# Reading mutations in a nanobody against ribosomal subunit interface protein

The target, ribosomal subunit interface protein: MTIQLNTDKNLTVHQEYEEKIKGMIKEGIGKFDDLITRLEVHLSDENGSKEGLDDKRCLLEARISGREPVAVSSLGNNYDLAIHGAIAKLKSKLETIAGKLKAH

The starting nanobody: QVQLVETGGGLVQPGGSLRLSCTASGFTFSKHAMRWVRQAPGKGLEWLSGIAAKGNYTTYADSVKGRFTISRDNAKNTLYLQMNSLQPDDTAVYFCAAEKTTEMDFGQGLEEYDYWGQGTQVTVSS

Structure prediction before any mutation:
Amino acid sequence: MTIQLNTDKNLTVHQEYEEKIKGMIKEGIGKFDDLITRLEVHLSDENGSKEGLDDKRCLLEARISGREPVAVSSLGNNYDLAIHGAIAKLKSKLETIAGKLKAH
Amino acid sequence: QVQLVETGGGLVQPGGSLRLSCTASGFTFSKHAMRWVRQAPGKGLEWLSGIAAKGNYTTYADSVKGRFTISRDNAKNTLYLQMNSLQPDDTAVYFCAAEKTTEMDFGQGLEEYDYWGQGTQVTVSS
């Protein structure tokens, strides 16, 4: 699969962190590499000012050949948590989709 | 009663434009992600575009990206599809559909849509 990282124009992701994000994705959903043609990763800071709120967002959009995309998002106190939560949600949806394809 | 009613279809020449509307009633529109789907003559359903419940995320099939724009007005319970650069292959019945979601999650598949409209015909012909 091809991984595209998109961020807010106010957010800069260094190459080291980009490689960490790709590693997290491979660990979580790498078994679906043949199913997914493109994965878009969107990172954003939703408000940044409210204490005690999860304000970092990761949205994952997985392009699957012949189907509509699967999109999930998760909030976290930092980007690592938001990314991890989005990966977990996406893995669950991909397992369901893969199960439906096998039952066909 | 839940209803989704599509309007704005019709006959247009190649290269032309149309704007489809989908008016919702009988459910909380702002809590549903919305979709545009089409069915060409003799073909299956083709997903075209989706928009999150809050309108802050949109996505498109590669076949229509750059030509079609999805939008919504939650105050008017209305979904829109602006279609530009139409070609004969865009001839189809166009449906709007709703999928309940808690946030920006969607893409559970066509079988998971809660509500469907009846469709509006778009014909692109010279």

The site spans target strands carrying Arg57, Leu59, Glu61 and Ala71 to Ser73, a loop carrying Glu68, and the helical residues Lys89 and Lys100. Numbering is sequential along each chain and follows no antibody scheme. All structures and outcomes here come from computation, not experiment. Each variant is made from the running best and compared with it, beginning with the starting nanobody.

## Variant 1: F106M

Binder Phe106, in CDR3, rests against target Ala71, and their backbones share a hydrogen bond. How does flexible methionine compare?

Result: The variant ranks lower and is set aside. It has no reliable pose, but losing the ring's packing may be costly in this background.

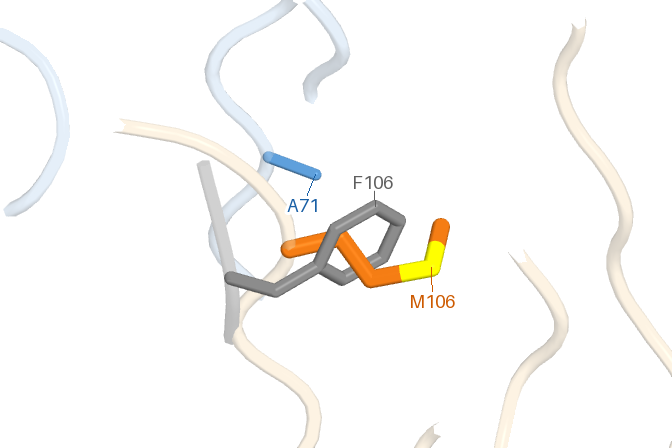
F106M beside target Ala71, with the old side chain gray, the new one orange and the target blue. Throughout, dashed lines are the polar contacts of just the one model drawn; the discussion ignores those that don't recur across predictions.

## Variant 2: Y57F, F106W, G109D

Binder Tyr57, in CDR2, lies against target Leu59 and Glu61 and hydrogen-bonds to the latter. In CDR3, Phe106 meets target Ala71, and the Gly109 backbone bonds to target Glu68. What follows from phenylalanine, tryptophan and aspartate, respectively?

Result: The combination is computed to be unfavorable, and its placement is uncertain. Removing the tyrosine hydroxyl or putting an acid near target Glu68 could each contribute.

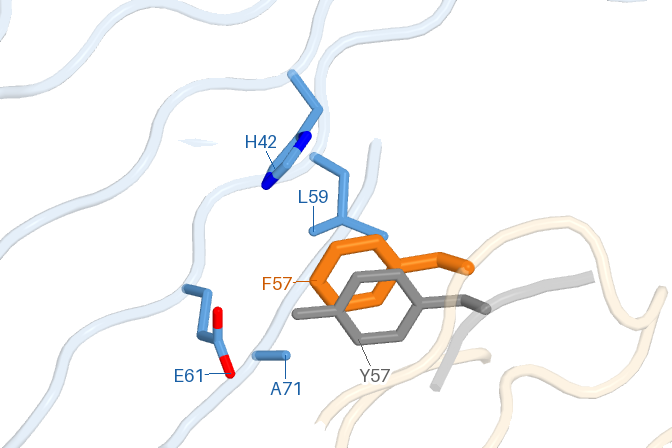
Y57F among target His42, Leu59, Glu61 and Ala71.

## Variant 3: Y113K

Binder Tyr113, in CDR3, leans on target Glu68 and hydrogen-bonds to it. What does positively charged lysine do here?

Result: Lysine is predicted to be harmful. No dependable pose emerges to explain why, but an opposite charge near target Glu68 is apparently not enough.

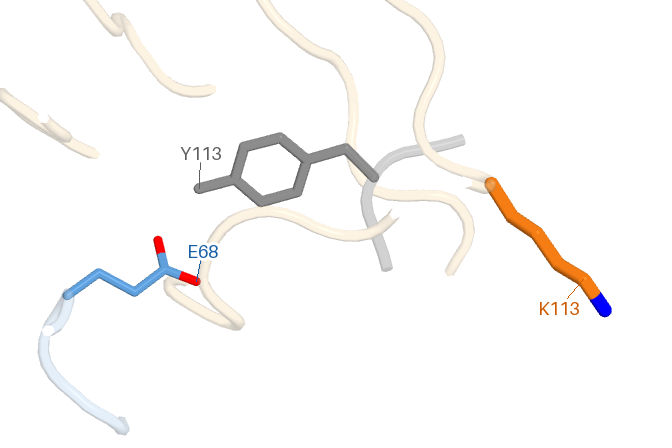
Y113K near target Glu68, overlaid on the earlier design's pose.

## Variant 4: Y113M

What happens when the same binder tyrosine, with its packing and hydrogen bond to target Glu68, becomes uncharged methionine?

Result: This variant ranks far higher, and Y113M is carried forward. Met113 only grazes target Glu68. Elsewhere, binder Tyr57 gains packing on target Ala71, Asp105 a salt bridge to target Lys93, and Gln108 a backbone hydrogen bond to target Lys100. Binder Asp105 loses its bond to the target Ser73 backbone, and Phe106 its packing on target Ala71. The benefit may come from letting CDR3 settle differently.

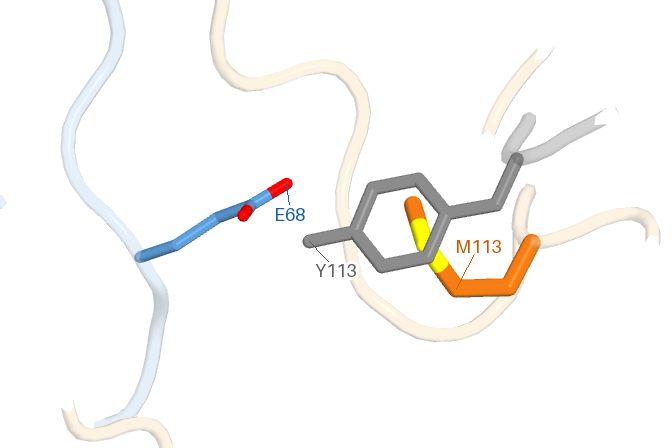
Y113M beside target Glu68.

## Variant 5: F106V, G109R, L110H

These CDR3 positions surround target Glu68: binder Phe106 now packs against it, Gly109 bonds to it through the backbone, and Leu110 brushes it. Phe106 also keeps its backbone bond to target Ala71. How do valine, arginine and histidine fare?

Result: Together they are predicted to be strongly deleterious, leaving no trustworthy pose. Arginine may not fit where glycine sits, although the mutations cannot be separated.

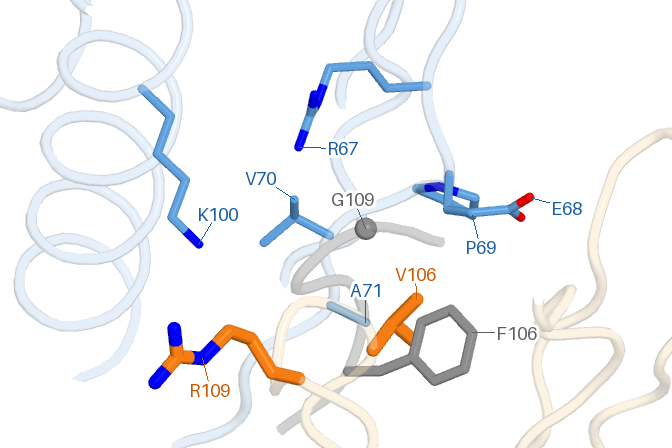
F106V and G109R with target Arg67 through Ala71 and Lys100.

## Variant 6: Y57H, F106N, M113N

Binder Tyr57 touches target Leu59, Glu61 and Ala71, Phe106 meets target Glu68 and Ala71, and Met113 skims target Glu68. What is the effect of histidine at 57 and asparagine at the other two?

Result: The variant is far inferior by the score. Its arrangement on the target is unresolved; the combined loss of nonpolar surface is a plausible cause.

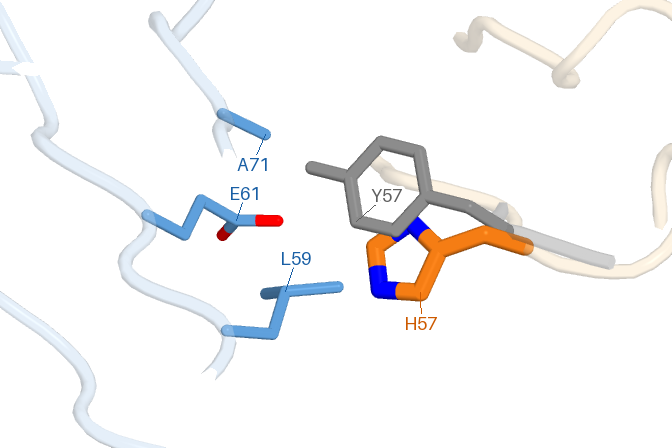
Y57H with target Leu59, Glu61 and Ala71, overlaid on the earlier design's pose.

## Variant 7: E103D, F106M, E112D

In CDR3, binder Glu103 has no steady partner, Phe106 contacts target Glu68 and Ala71, and Glu112 forms a salt bridge with target Lys100. What if both acids are shortened and the ring becomes methionine?

Result: The set is predicted to be beneficial, and all three mutations join Y113M in the running best. Asp103 forms a salt bridge with target Arg57 and a hydrogen bond with target Ser73. Met106 keeps the backbone bond to target Ala71, and Asp112 the bridge to target Lys100.

Binder Tyr57 shifts its packing from target Ala71 to His42, binder Thr59 and Met104 gain packing on target Glu61 and Leu59 respectively, and Asp105 leaves target Lys93. The new Asp103 contacts may explain the gain, but no mutation is isolated. F106M ranks lower alone in variant 1, so either its effect depends on context or its companions outweigh it.

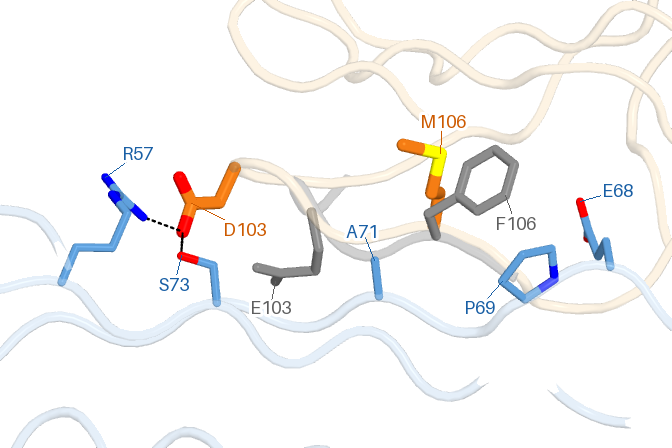
F106M and E103D with target Arg57, Glu68, Pro69, Ala71 and Ser73.

## Variant 8: H32Y

Binder His32, in CDR1, makes no lasting contact with the target. What does a larger aromatic side chain change?

Result: The mutation is predicted to be neutral and is not kept. Tyr32 also finds no stable partner, which probably explains the indifference.

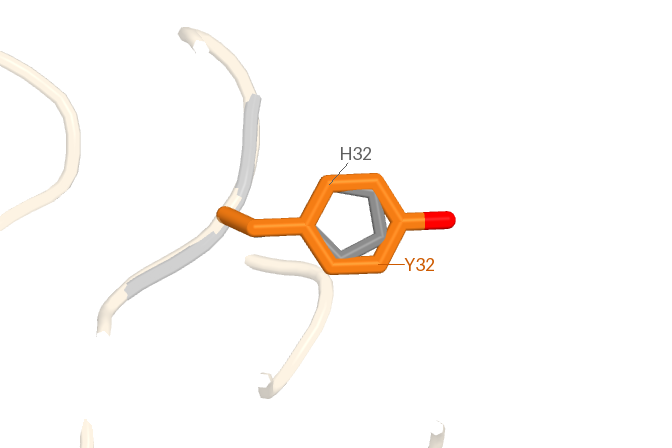
H32Y, with no target residue near enough to draw.

## Variant 9: Y57L, G109N, D112E

Binder Tyr57 sits against target His42 and Leu59 and bonds to target Glu61. The Gly109 backbone engages target Glu68, and Asp112 pairs with target Lys100. How do leucine, asparagine and glutamate compare?

Result: The variant ranks far lower and cannot be placed with confidence. Glutamate at 112 makes the salt bridge in earlier designs, so suspicion falls more on losing the tyrosine or glycine.

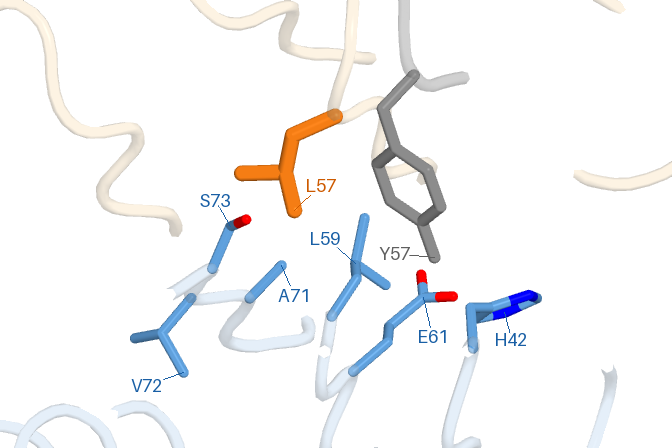
Y57L with target His42, Leu59, Glu61 and Ala71 through Ser73.

## Variant 10: T102E

Binder Thr102, in CDR3, has no consistent target contact. What comes of placing glutamate there?

Result: The change is computed to be highly unfavorable, and no convincing pose is found. Direct contacts do not explain this; another charge in an already acidic loop might disturb its shape.

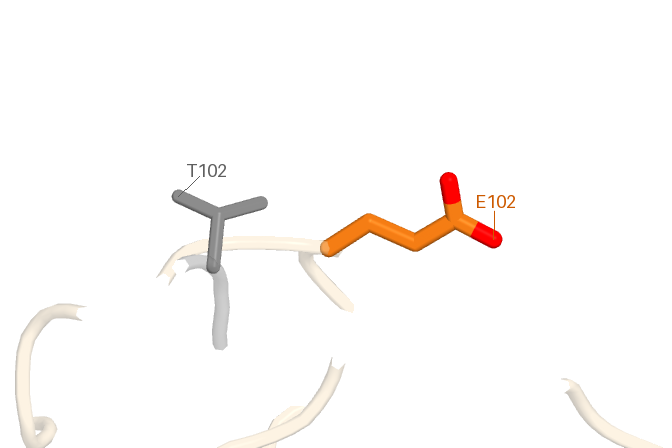
T102E, with no target residue within drawing range.

## Variant 11: T101S, D103E, M106F

In CDR3, binder Thr101 lacks a steady partner, Asp103 engages target Arg57 and Ser73, and Met106 pairs backbones with target Ala71. What does serine at 101 do alongside the starting residues at 103 and 106?

Result: The variant is inferior by the score. Ser101 stays unengaged and Phe106 keeps the backbone bond, but Glu103 gives up the aspartate's partners and merely brushes target Lys89. Binder Tyr57 moves from target His42 to Ala71, and Thr59 loses packing on target Glu61. This suggests, without proving, that the shorter acid suits position 103.

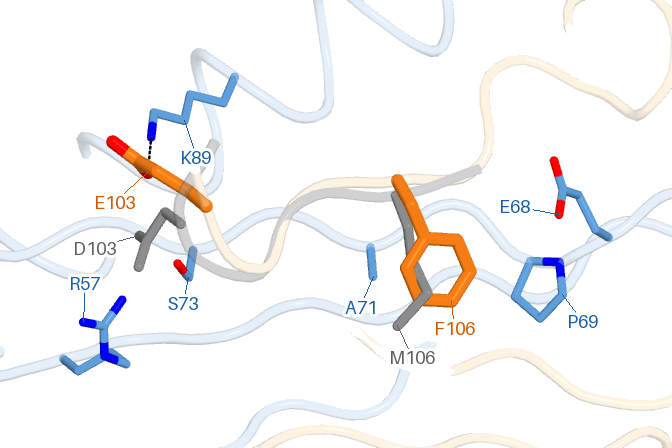
M106F and D103E with target Arg57, Glu68, Pro69, Ala71, Ser73 and Lys89.

## Variant 12: Y57F, D105E, G107M

Binder Tyr57 contacts target His42, Leu59 and Glu61. In CDR3, Asp105 touches target Val72, the Ser73 backbone and Lys89, while Gly107 lightly meets target Glu68 through Val70 and Ile97. What if the hydroxyl goes, the acid lengthens and glycine becomes methionine?

Result: These mutations are predicted to be very harmful, and the pose is uncertain. Lost hydrogen bonding or crowding at 107 could be responsible.

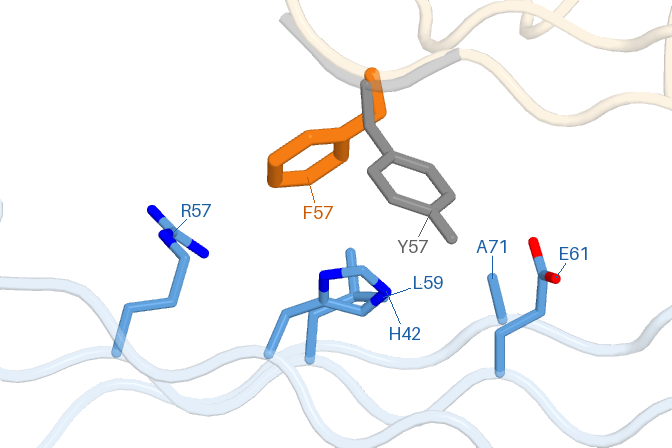
Y57F with target His42, Arg57, Leu59, Glu61 and Ala71, overlaid on the earlier design's pose.

## Variant 13: Y57V, D105E, M106V

Binder Tyr57 bonds to target Glu61, while Asp105 and Met106 lie along the target strand from Ala71 to Ser73. How does the design respond to valines at 57 and 106 with glutamate at 105?

Result: It ranks far lower, without a credible pose. Valine probably cannot match tyrosine's reach, though the CDR3 mutations may share the blame.

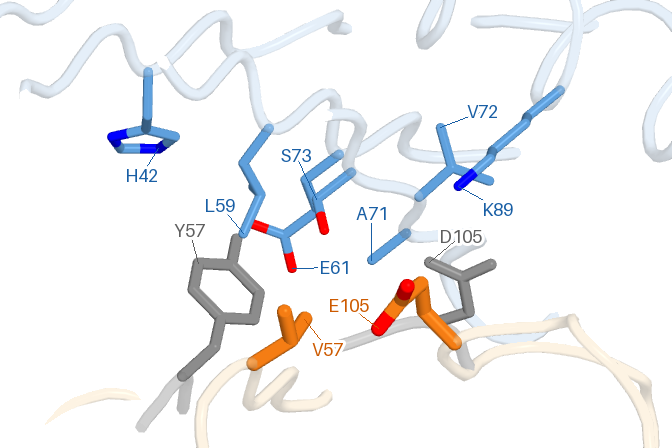
D105E and Y57V with target His42, Leu59, Glu61, Ala71 through Ser73 and Lys89.

## Variant 14: Y57N

Binder Tyr57 combines packing on target His42 and Leu59 with a hydrogen bond to target Glu61. What does asparagine, smaller but also able to hydrogen-bond, achieve?

Result: This mutation alone is predicted to be strongly deleterious. No reliable pose shows its contacts, but the position likely needs tyrosine's length and aromatic surface.

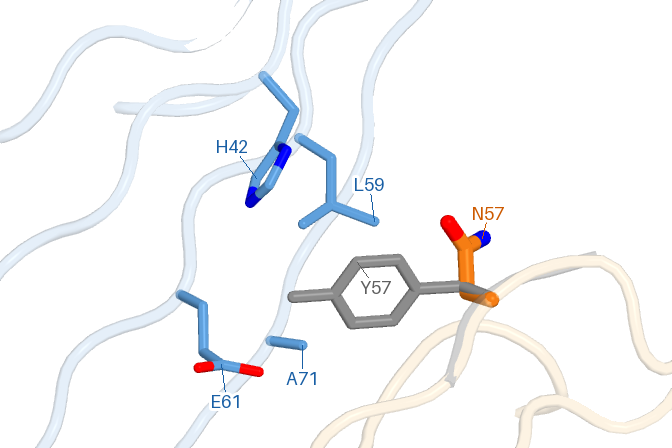
Y57N with target His42, Leu59, Glu61 and Ala71, overlaid on the earlier design's pose.

## Variant 15: D112S

Binder Asp112 forms a salt bridge with target Lys100. How does small, uncharged serine perform?

Result: Serine is computed to be very unfavorable. It holds no steady target contact, and binder Tyr57 and Thr59 lose packing on target His42 and Glu61, although Asp105 gains some on target Lys93. The salt bridge probably anchors this end of CDR3 to the helix.

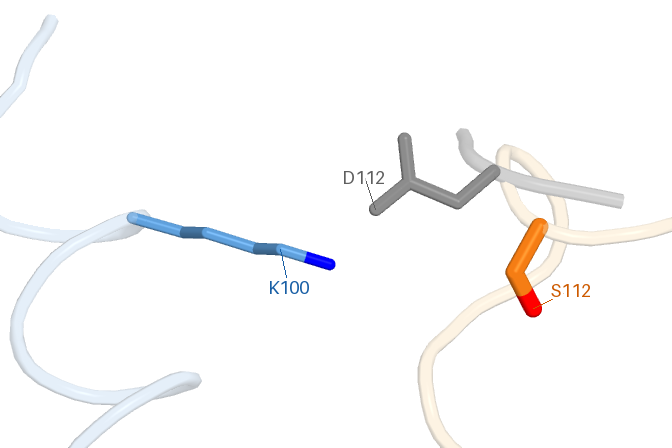
D112S beside target Lys100.

## Variant 16: D105E

Binder Asp105 rests on target Val72, hydrogen-bonds to the target Ser73 backbone and pairs with target Lys89. What difference does an extra methylene make?

Result: The variant ranks lower. Glu105 retains target Val72 and Lys89 but loses the backbone bond. Binder Asp103 also loses its bond to target Ser73, and binder Tyr57 and Thr59 their packing on target His42 and Glu61. With charge unchanged, length appears to matter.

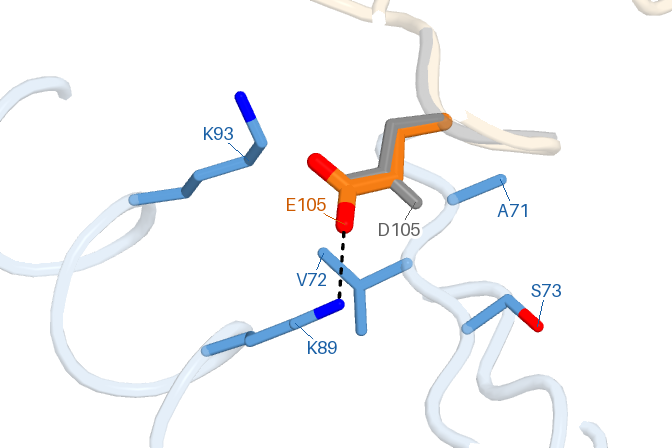
D105E with target Ala71 through Ser73, Lys89 and Lys93.

## What this target wants from a binder

The overall best is variant 7, carrying E103D, F106M, E112D and Y113M. It ranks far higher than the start, and its interface is predicted with confidence.

Its sequence: QVQLVETGGGLVQPGGSLRLSCTASGFTFSKHAMRWVRQAPGKGLEWLSGIAAKGNYTTYADSVKGRFTISRDNAKNTLYLQMNSLQPDDTAVYFCAAEKTTDMDMGQGLEDMDYWGQGTQVTVSS

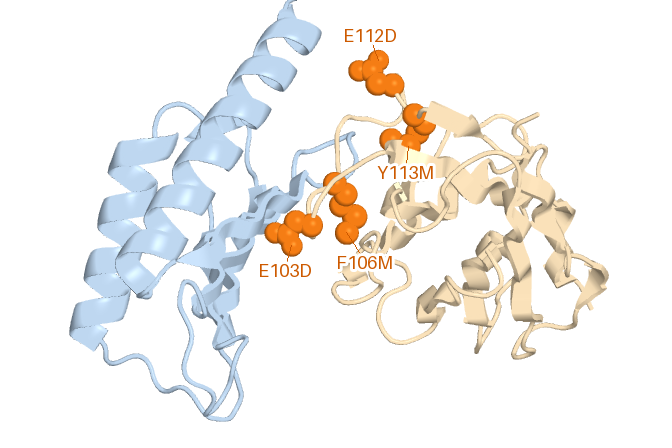
The whole complex, with the target pale blue, the binder pale orange and side chains that differ from the start as orange spheres.

The predictions favor CDR3 acids facing the target's basic residues: binder Asp103 at target Arg57, Asp105 at target Lys89, and Glu111 and Asp112 at target Lys100. Aspartate is preferred at 105 and possibly at 103, where it also reaches target Ser73. Either acid makes the bridge at 112.

On the strands, they favor binder Tyr57, whose ring covers target His42 and Leu59 while its hydroxyl reaches target Glu61. Binder positions 106 and 109 bond through their backbones to target Ala71 and Glu68; methionine or phenylalanine makes that bond at 106, depending on context for rank, and glycine looks safest at 109. At 113, methionine is favored over tyrosine or lysine. Binder Arg35, Trp47, Thr59, Asp62 and Met104 add modelled contacts, but no variant tests them.

The predictions argue against shrinking Tyr57, lengthening Asp105, removing the charge at 112 or placing glutamate at 102. Replacing Gly107 or Gly109 also looks risky, though that evidence comes only from combined mutations.